TrmO from Facklamia lactis is a methyltransferase that modifies tRNA. The site in question is a patch of largely hydrophobic strands, bordered by charged residues and loops.

Target sequence: MQLKEIGTIHSPYTCQKNTPKQGRESNEILEIEIYPEYQDGCLGLEKGQKIVVIYWGDRADRTILQNKKRGVRPITGIFNSRSPHRSNPLAINQCTIIELNDNLIKVTGLDAFDRSPLLDIKSTLKN

Starting minibinder, 65 residues: SEEAENYAQALVELWLEHGLPPRVAISLLADTQGMSEATARRYIAAVFRDNGLDREMRRFFREAN

Predicted structure:
């Protein structure tokens, strides 16, 4: 089982204190950067489309994802722990694409911290 | 809800493609949507049934407990 960093999220949110608490009412535009080796994965995405963005969330140990190939404990190792901090480090958000420019995708509805590792993008169901 | 269906679809795809643990998928859906795990399991099951993945559904829930 592997999740790889395929890009990064650019956000005005740098910590929990400056993240909006107003739910989804913020119209802040965040930018999703796809690394060049994954850019072909953007084929078929369109302005106005809803997508589900999967990213490594707040307080996540990003080194676990980056070191998986080297025998460092996989992401599931955290969830096998009996630690009181058993929170899932993965985050998911449904977002709307407002602009596409090569490997840069501008969206609304994403509330990730700046430089959050992007793990995947899934299309939404039709209709 | 449509949003919950979209998340359930994405989480099933993460399991199929990347082996996301079923317990993580259920918990993440429930937490993100403010629903019980029982309700989250129903959304996930619907994704499998709607895509004709009954064999995979049984494996998913066996792995979840």
């Amino acid at each position: 089982m592997q999740l790889k960093e395929i890009g990064t999220i650019h956000s005005p949110y740098t910590c929990q204190k400056n993240t909006p608490k107003q739910g989804r009412e913020s119209n802040e535009i965040l930018e999703i950067e796809i690394y060049p080796e994954y850019q072909d994965g953007c084929l078929g995405l369109e302005k106005g489309q809803k997508i589900v963005v999967i990213y490594w969330g707040d307080r996540a140990d990003r080194t676990i994802l980056q070191n998986k190939k080297r025998g460092v404990r996989p992401i599931t190792g955290i969830f096998n722990s009996r630690s009181p901090h058993r929170s899932n480090p993965l985050a998911i958000n449904q977002c709307t694409i407002i602009e596409l420019n090569d490997n840069l995708i501008k969206v609304t509805g994403l509330d990730a911290f700046d430089r959050s590792p992007l793990l995947d993008i899934k299309s939404t169901l039709k209709n | 809800s449509e949003e919950a269906e979209n998340y359930a679809q994405a989480l099933v795809e993460l399991w199929l493609e990347h082996g996301l643990p079923p317990r993580v998928a259920i918990s993440l859906l429930a937490d993100t949507q403010g629903m019980s795990e029982a309700t989250a399991r129903r959304y996930i099951a619907a994704v499998f049934r709607d895509n004709g993945l009954d064999r995979e559904m049984r494996r998913f829930f066996r792995e979840a407990n």

Every structure and binding effect here is computed rather than measured.

The binder lays its first two helices across the target's V52, I54, L90 and I92, with target R24, D120 and K122 around the edges. Each mutant is built on, and compared with, the best design so far: the working design.

Is binding weaker or stronger with Q to E at position 33? The binder's Q33, in helix 2, has no lasting contact with the target.

Result: Stronger, by prediction. E33 forms a salt bridge with target R24, and this pairing of opposite charges probably explains the gain. The mutant becomes the working design.

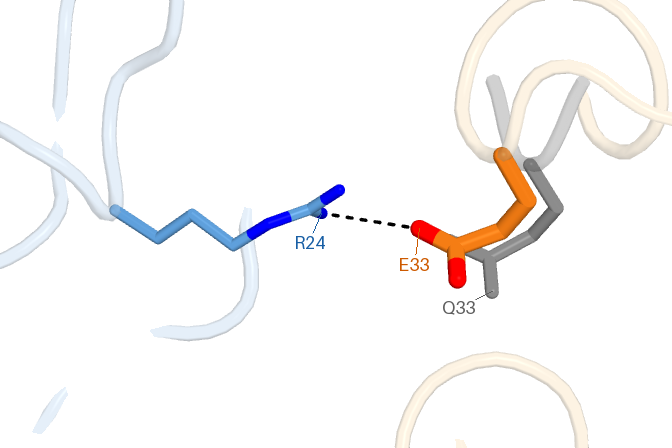
Q to E at position 33 beside target R24, with the old side chain gray, the new one orange and target residues blue. The close-ups each come from a single predicted structure, whose polar contacts are dashed; the text follows the consensus of the predictions, so the two can differ.

How does W to F at position 15 rate? W15 sits in helix 1 without engaging the target.

Result: Most likely neutral for predicted binding. The smaller ring finds no target partner either, and W15 stays.

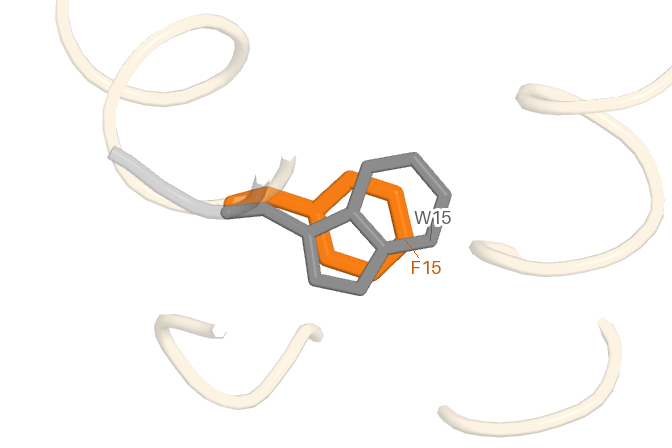
W to F at position 15, with no target residue close enough to draw.

Should you prioritize E to L at position 13? E13, in helix 1, only grazes target K122.

Result: No; predicted binding falls sharply. The mutant has no reliable bound arrangement. Losing a negative charge near the lysine may matter, but so slight a contact hardly explains the drop.

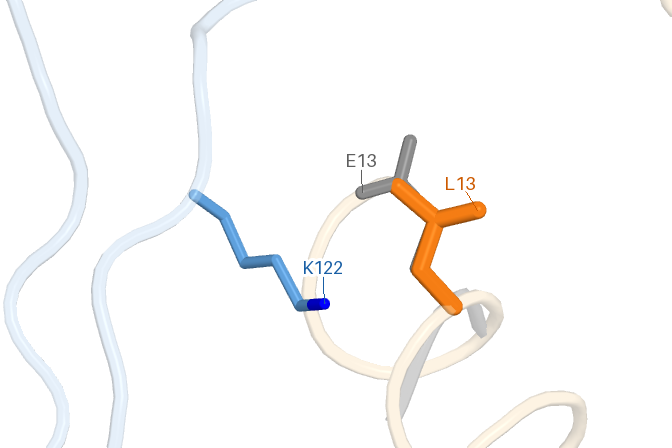
E to L at position 13 near target K122, overlaid on the earlier pose.

True or false: A to R at position 10, with E to R at position 33, changes little? In helix 1, A10 nestles against target V52 and K122, while E33 pairs with target R24.

Result: False; modelled binding deteriorates badly. The binder cannot be placed with confidence. One arginine probably crowds a tight space while the other faces a like charge, though their effects cannot be separated.

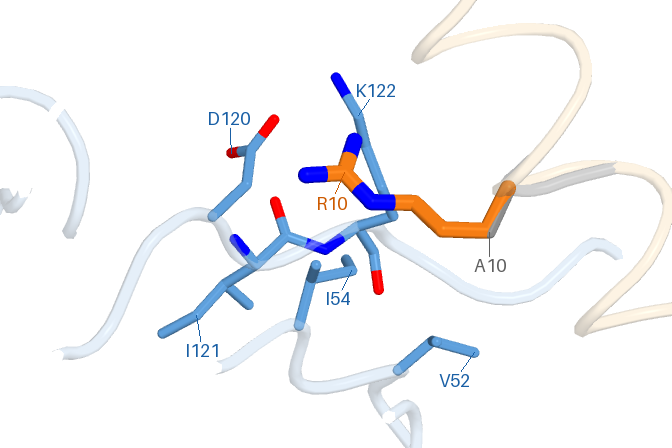
A to R at position 10, overlaid on the earlier pose among target V52, I54, D120 and K122.

Does E to K at position 17 weaken or strengthen binding? E17, in helix 1, forms a salt bridge with target K122 and lies near target D120.

Result: Much weaker, in the prediction. No convincing pose emerges. Lysine might seem a good neighbor for the aspartate, but turning attraction to K122 into repulsion apparently counts for more.

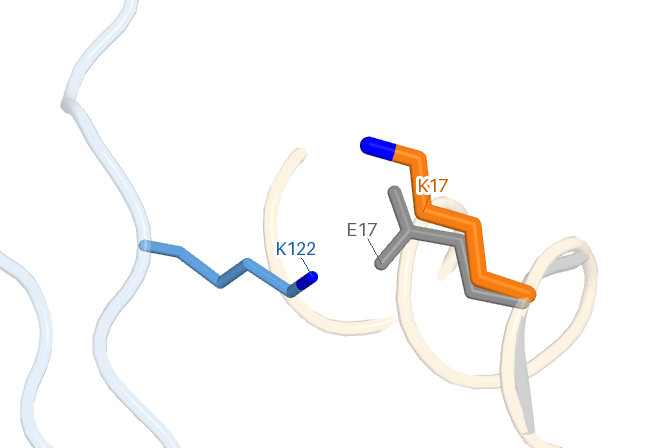
E to K at position 17 beside target K122, overlaid on the earlier pose.

How would you rate Y to K at position 7, with L to S at position 53? Y7, in helix 1, rests on target V52, I92, N93 and Q94 and hydrogen-bonds to the Q94 backbone. The binder's L53 is a loop residue with no regular partner.

Result: Most likely beneficial; predicted binding improves. K7 still lies against target I92 and N93, despite the like charge of target R24 nearby, and S53 stays unengaged. Binder T32 gains a hydrogen bond to the I92 backbone and binder E3 settles against Q94, while binder P21 eases off target M1. A small reseating may explain the gain, but neither substitution can be credited alone. Both join the working design.

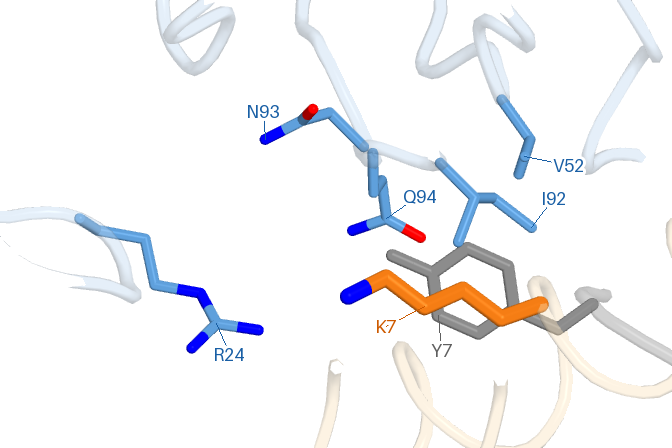
Y to K at position 7 among target R24, V52, I92, N93 and Q94.

Is V to S at position 47 worth prioritizing? V47, in helix 3, has no consistent target contact.

Result: Not particularly; computed binding is about the same. Serine makes no contact either, and V47 stays.

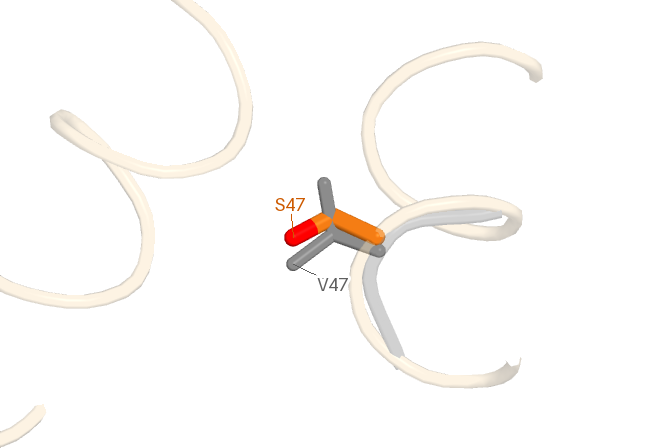
V to S at position 47, with the old binder overlaid on the new pose and no target residue nearby.

True or false: D to N at position 31, with N to M at position 51, makes little difference? Neither D31 in helix 2 nor N51 in helix 3 holds on to the target.

Result: True, as modelled. N31 brushes target H85, M51 finds no partner, and binder P21 returns to target M1. These contacts seem too minor to matter, and neither substitution is kept.

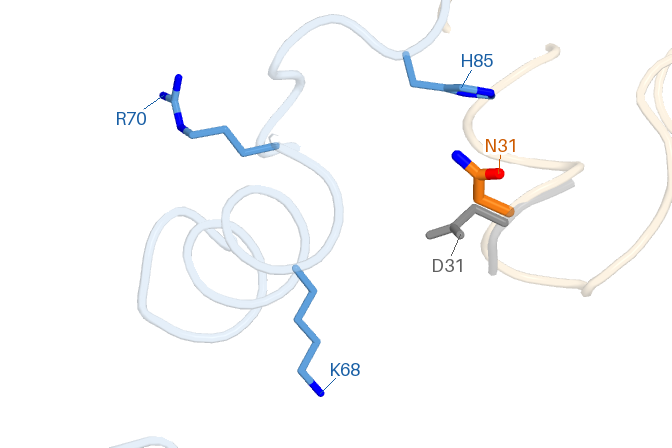
D to N at position 31 near target K68, R70 and H85.

Weaker or stronger: N to D at position 6, with L to Q at position 11? In helix 1, N6 hydrogen-bonds to target Q94 and touches target T124, while L11 leans on target I92.

Result: Predicted binding is far weaker. The mutant has no dependable pose. Aspartate lacks asparagine's hydrogen-bond donor, and glutamine brings a polar group to a greasy surface; either could be responsible.

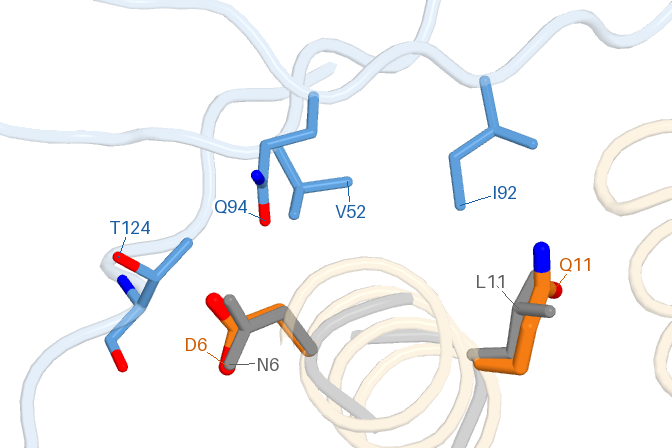
N to D at position 6 and L to Q at position 11, overlaid on the earlier pose with target V52, I92, Q94 and T124.

How does D to N at position 31 rate by itself? D31, in helix 2, has no stable target partner.

Result: Neutral for predicted binding, most likely. N31 makes no lasting contact, suggesting the charge here matters little. D31 stays.

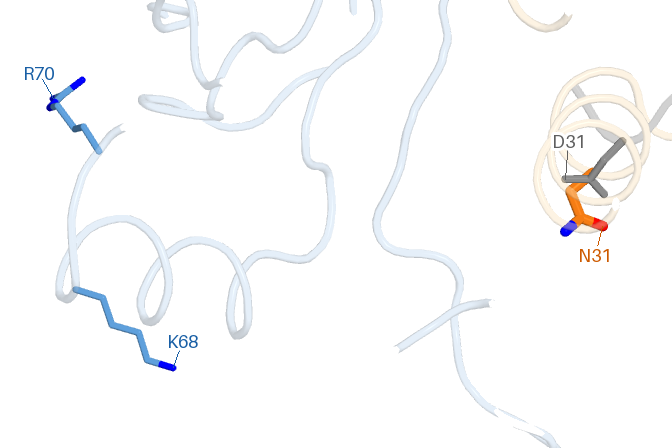
D to N at position 31 near target K68 and R70.

Should you prioritize K to D at position 7, with L to I at position 14? Both are in helix 1: K7 touches target I92 and N93, and L14 fits against target I54, D120 and K122.

Result: No; expected binding drops steeply. Where the binder sits becomes uncertain. Aspartate lacks the long nonpolar surface that tyrosine and lysine both offer, and isoleucine branches closer to the backbone than leucine. Either might spoil the fit.

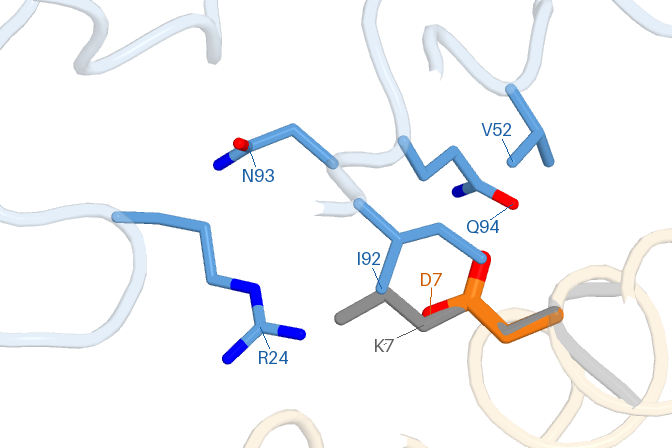
K to D at position 7, overlaid on the earlier pose near target R24, I92 and N93.

True or false: E to W at position 2, with L to Y at position 20, hardly affects binding? E2, in helix 1, has no steady partner; the loop residue L20 rests on target M1.

Result: False; computed binding is far worse. No trustworthy pose is found. Tyrosine may be too bulky beside M1, but the tryptophan cannot be ruled out.

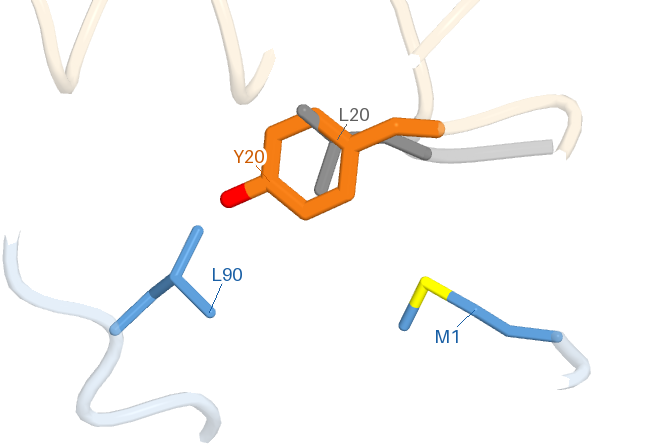
L to Y at position 20 beside target M1 and L90.

Is binding weaker or stronger with E to Q at position 3 and S to N at position 27? E3, in helix 1, forms a salt bridge with target R24 and touches target Q94. S27, in helix 2, is unengaged.

Result: Neither, by prediction. Q3 loses the salt bridge but lies against both target residues, and N27 finds no partner. Binder E2 pairs with target K50, binder P21 meets target M1, and binder K7 is no longer close to R24, which together may offset the loss. The working design stands.

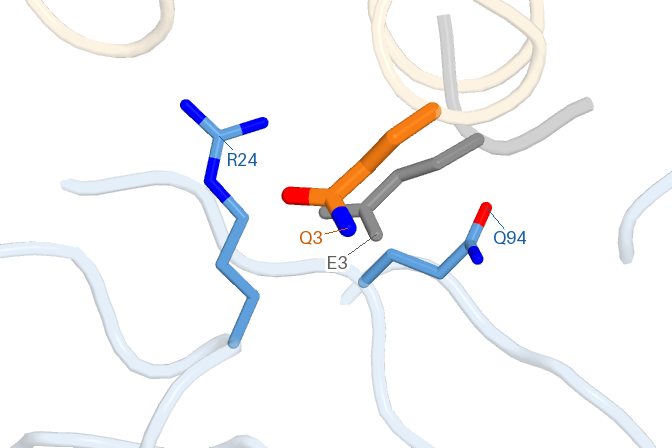
E to Q at position 3 beside target R24 and Q94.

How would you rate A to V at position 10? The helix 1 alanine sits against target V52 and K122.

Result: Most likely very harmful to predicted binding. Valine keeps those neighbors and adds target I54 and I92. Binder E2 touches target K126, and binder E5 and E13 form salt bridges with K126 and K122 respectively, while binder L14 loses target D120. The added contacts do not explain the decline. Perhaps valine, bulkier and less suited to helices, keeps helix 1 from seating well.

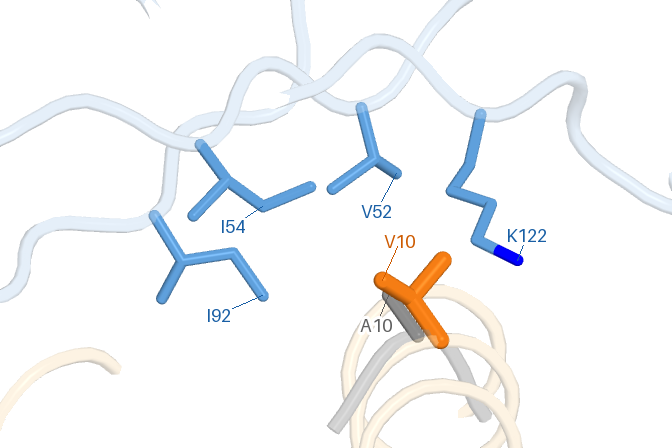
A to V at position 10 among target V52, I54, I92 and K122.

Does P to I at position 21, with V to K at position 24, deserve priority? The loop residue P21 skims target M1, and V24, in helix 2, just reaches target N88.

Result: No; modelled binding falls a long way. The binder has no clear placement. Losing proline may loosen the loop, or lysine may fit poorly, but the faint original contacts settle nothing.

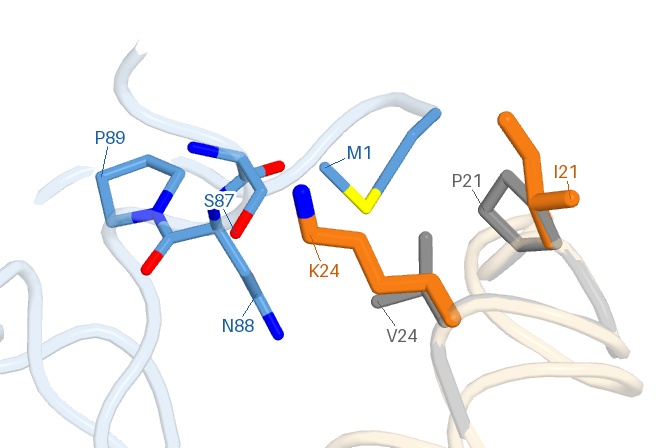
P to I at position 21 and V to K at position 24, overlaid on the earlier pose near target M1, S87, N88 and P89.

True or false: G to D at position 19 leaves binding much as it is? This loop glycine lightly touches target M1.

Result: True, in the prediction. Aspartate touches M1 just as lightly, so there appears to be room but nothing to gain. G19 stays.

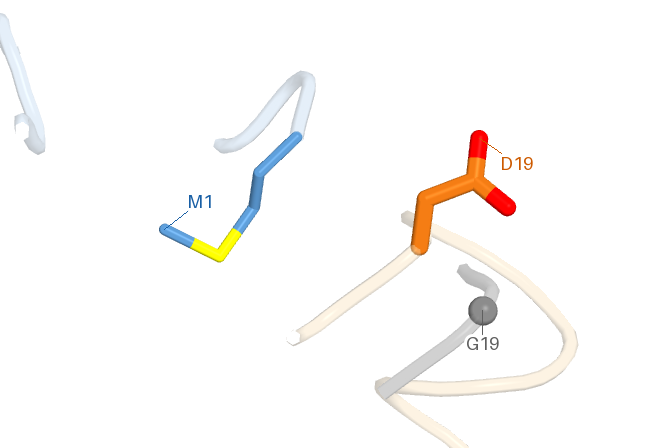
G to D at position 19 beside target M1.

Weaker or stronger: N to M at position 51 alone? N51, in helix 3, makes no persistent target contact.

Result: Neither, as computed. Methionine is also unengaged, and although binder P21 settles onto target M1, the substitution is not kept.

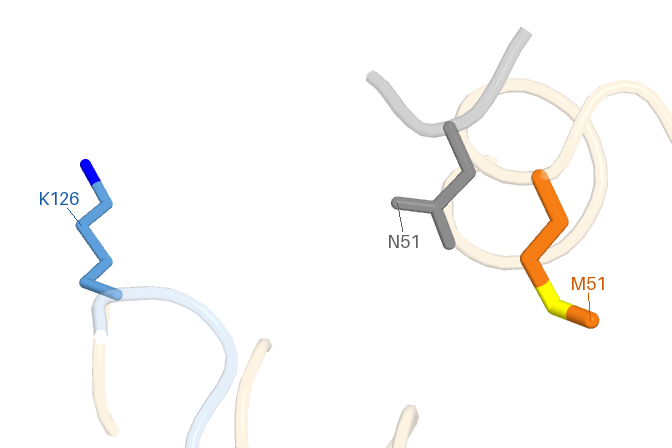
N to M at position 51 near target K126.

The best design overall carries Q to E at position 33, Y to K at position 7 and L to S at position 53. Its predicted binding is far better than the starting design's, and its interface is modelled with confidence.

Final sequence: SEEAENKAQALVELWLEHGLPPRVAISLLADTEGMSEATARRYIAAVFRDNGSDREMRRFFREAN

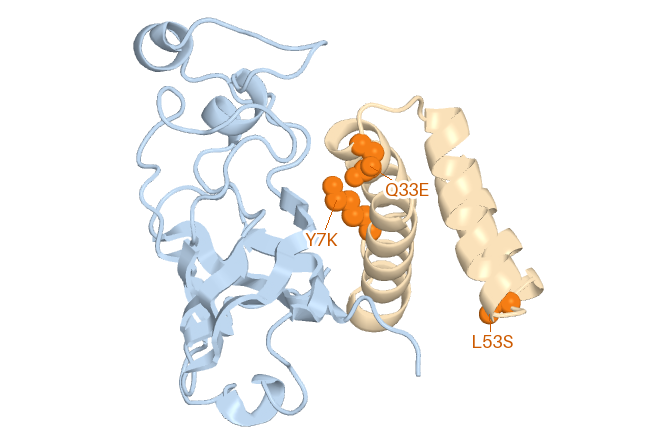
The final complex, with the target pale blue, the binder pale orange and side chains that differ from the start as orange spheres.

So what does this target want? The predictions favor a snug nonpolar center on the binder: a small alanine at position 10, with L11, L14 and L28 covering the target's hydrophobic strands. Position 7 appears to suit a long side chain lying along target I92 and N93. Around this center, they favor glutamates at binder positions 17 and 33, facing target K122 and R24, and hydrogen bonds from binder N6, H18 and T32.

They argue against enlarging A10, reversing the charge of E17 or replacing E13 with leucine. Substitutions at binder positions 2, 6, 11, 14, 20, 21 and 24, and aspartate at 7, also call for caution, though that evidence comes only from pairs. Those tried at 3, 15, 19, 27, 31, 47 and 51 leave predicted binding about where it was.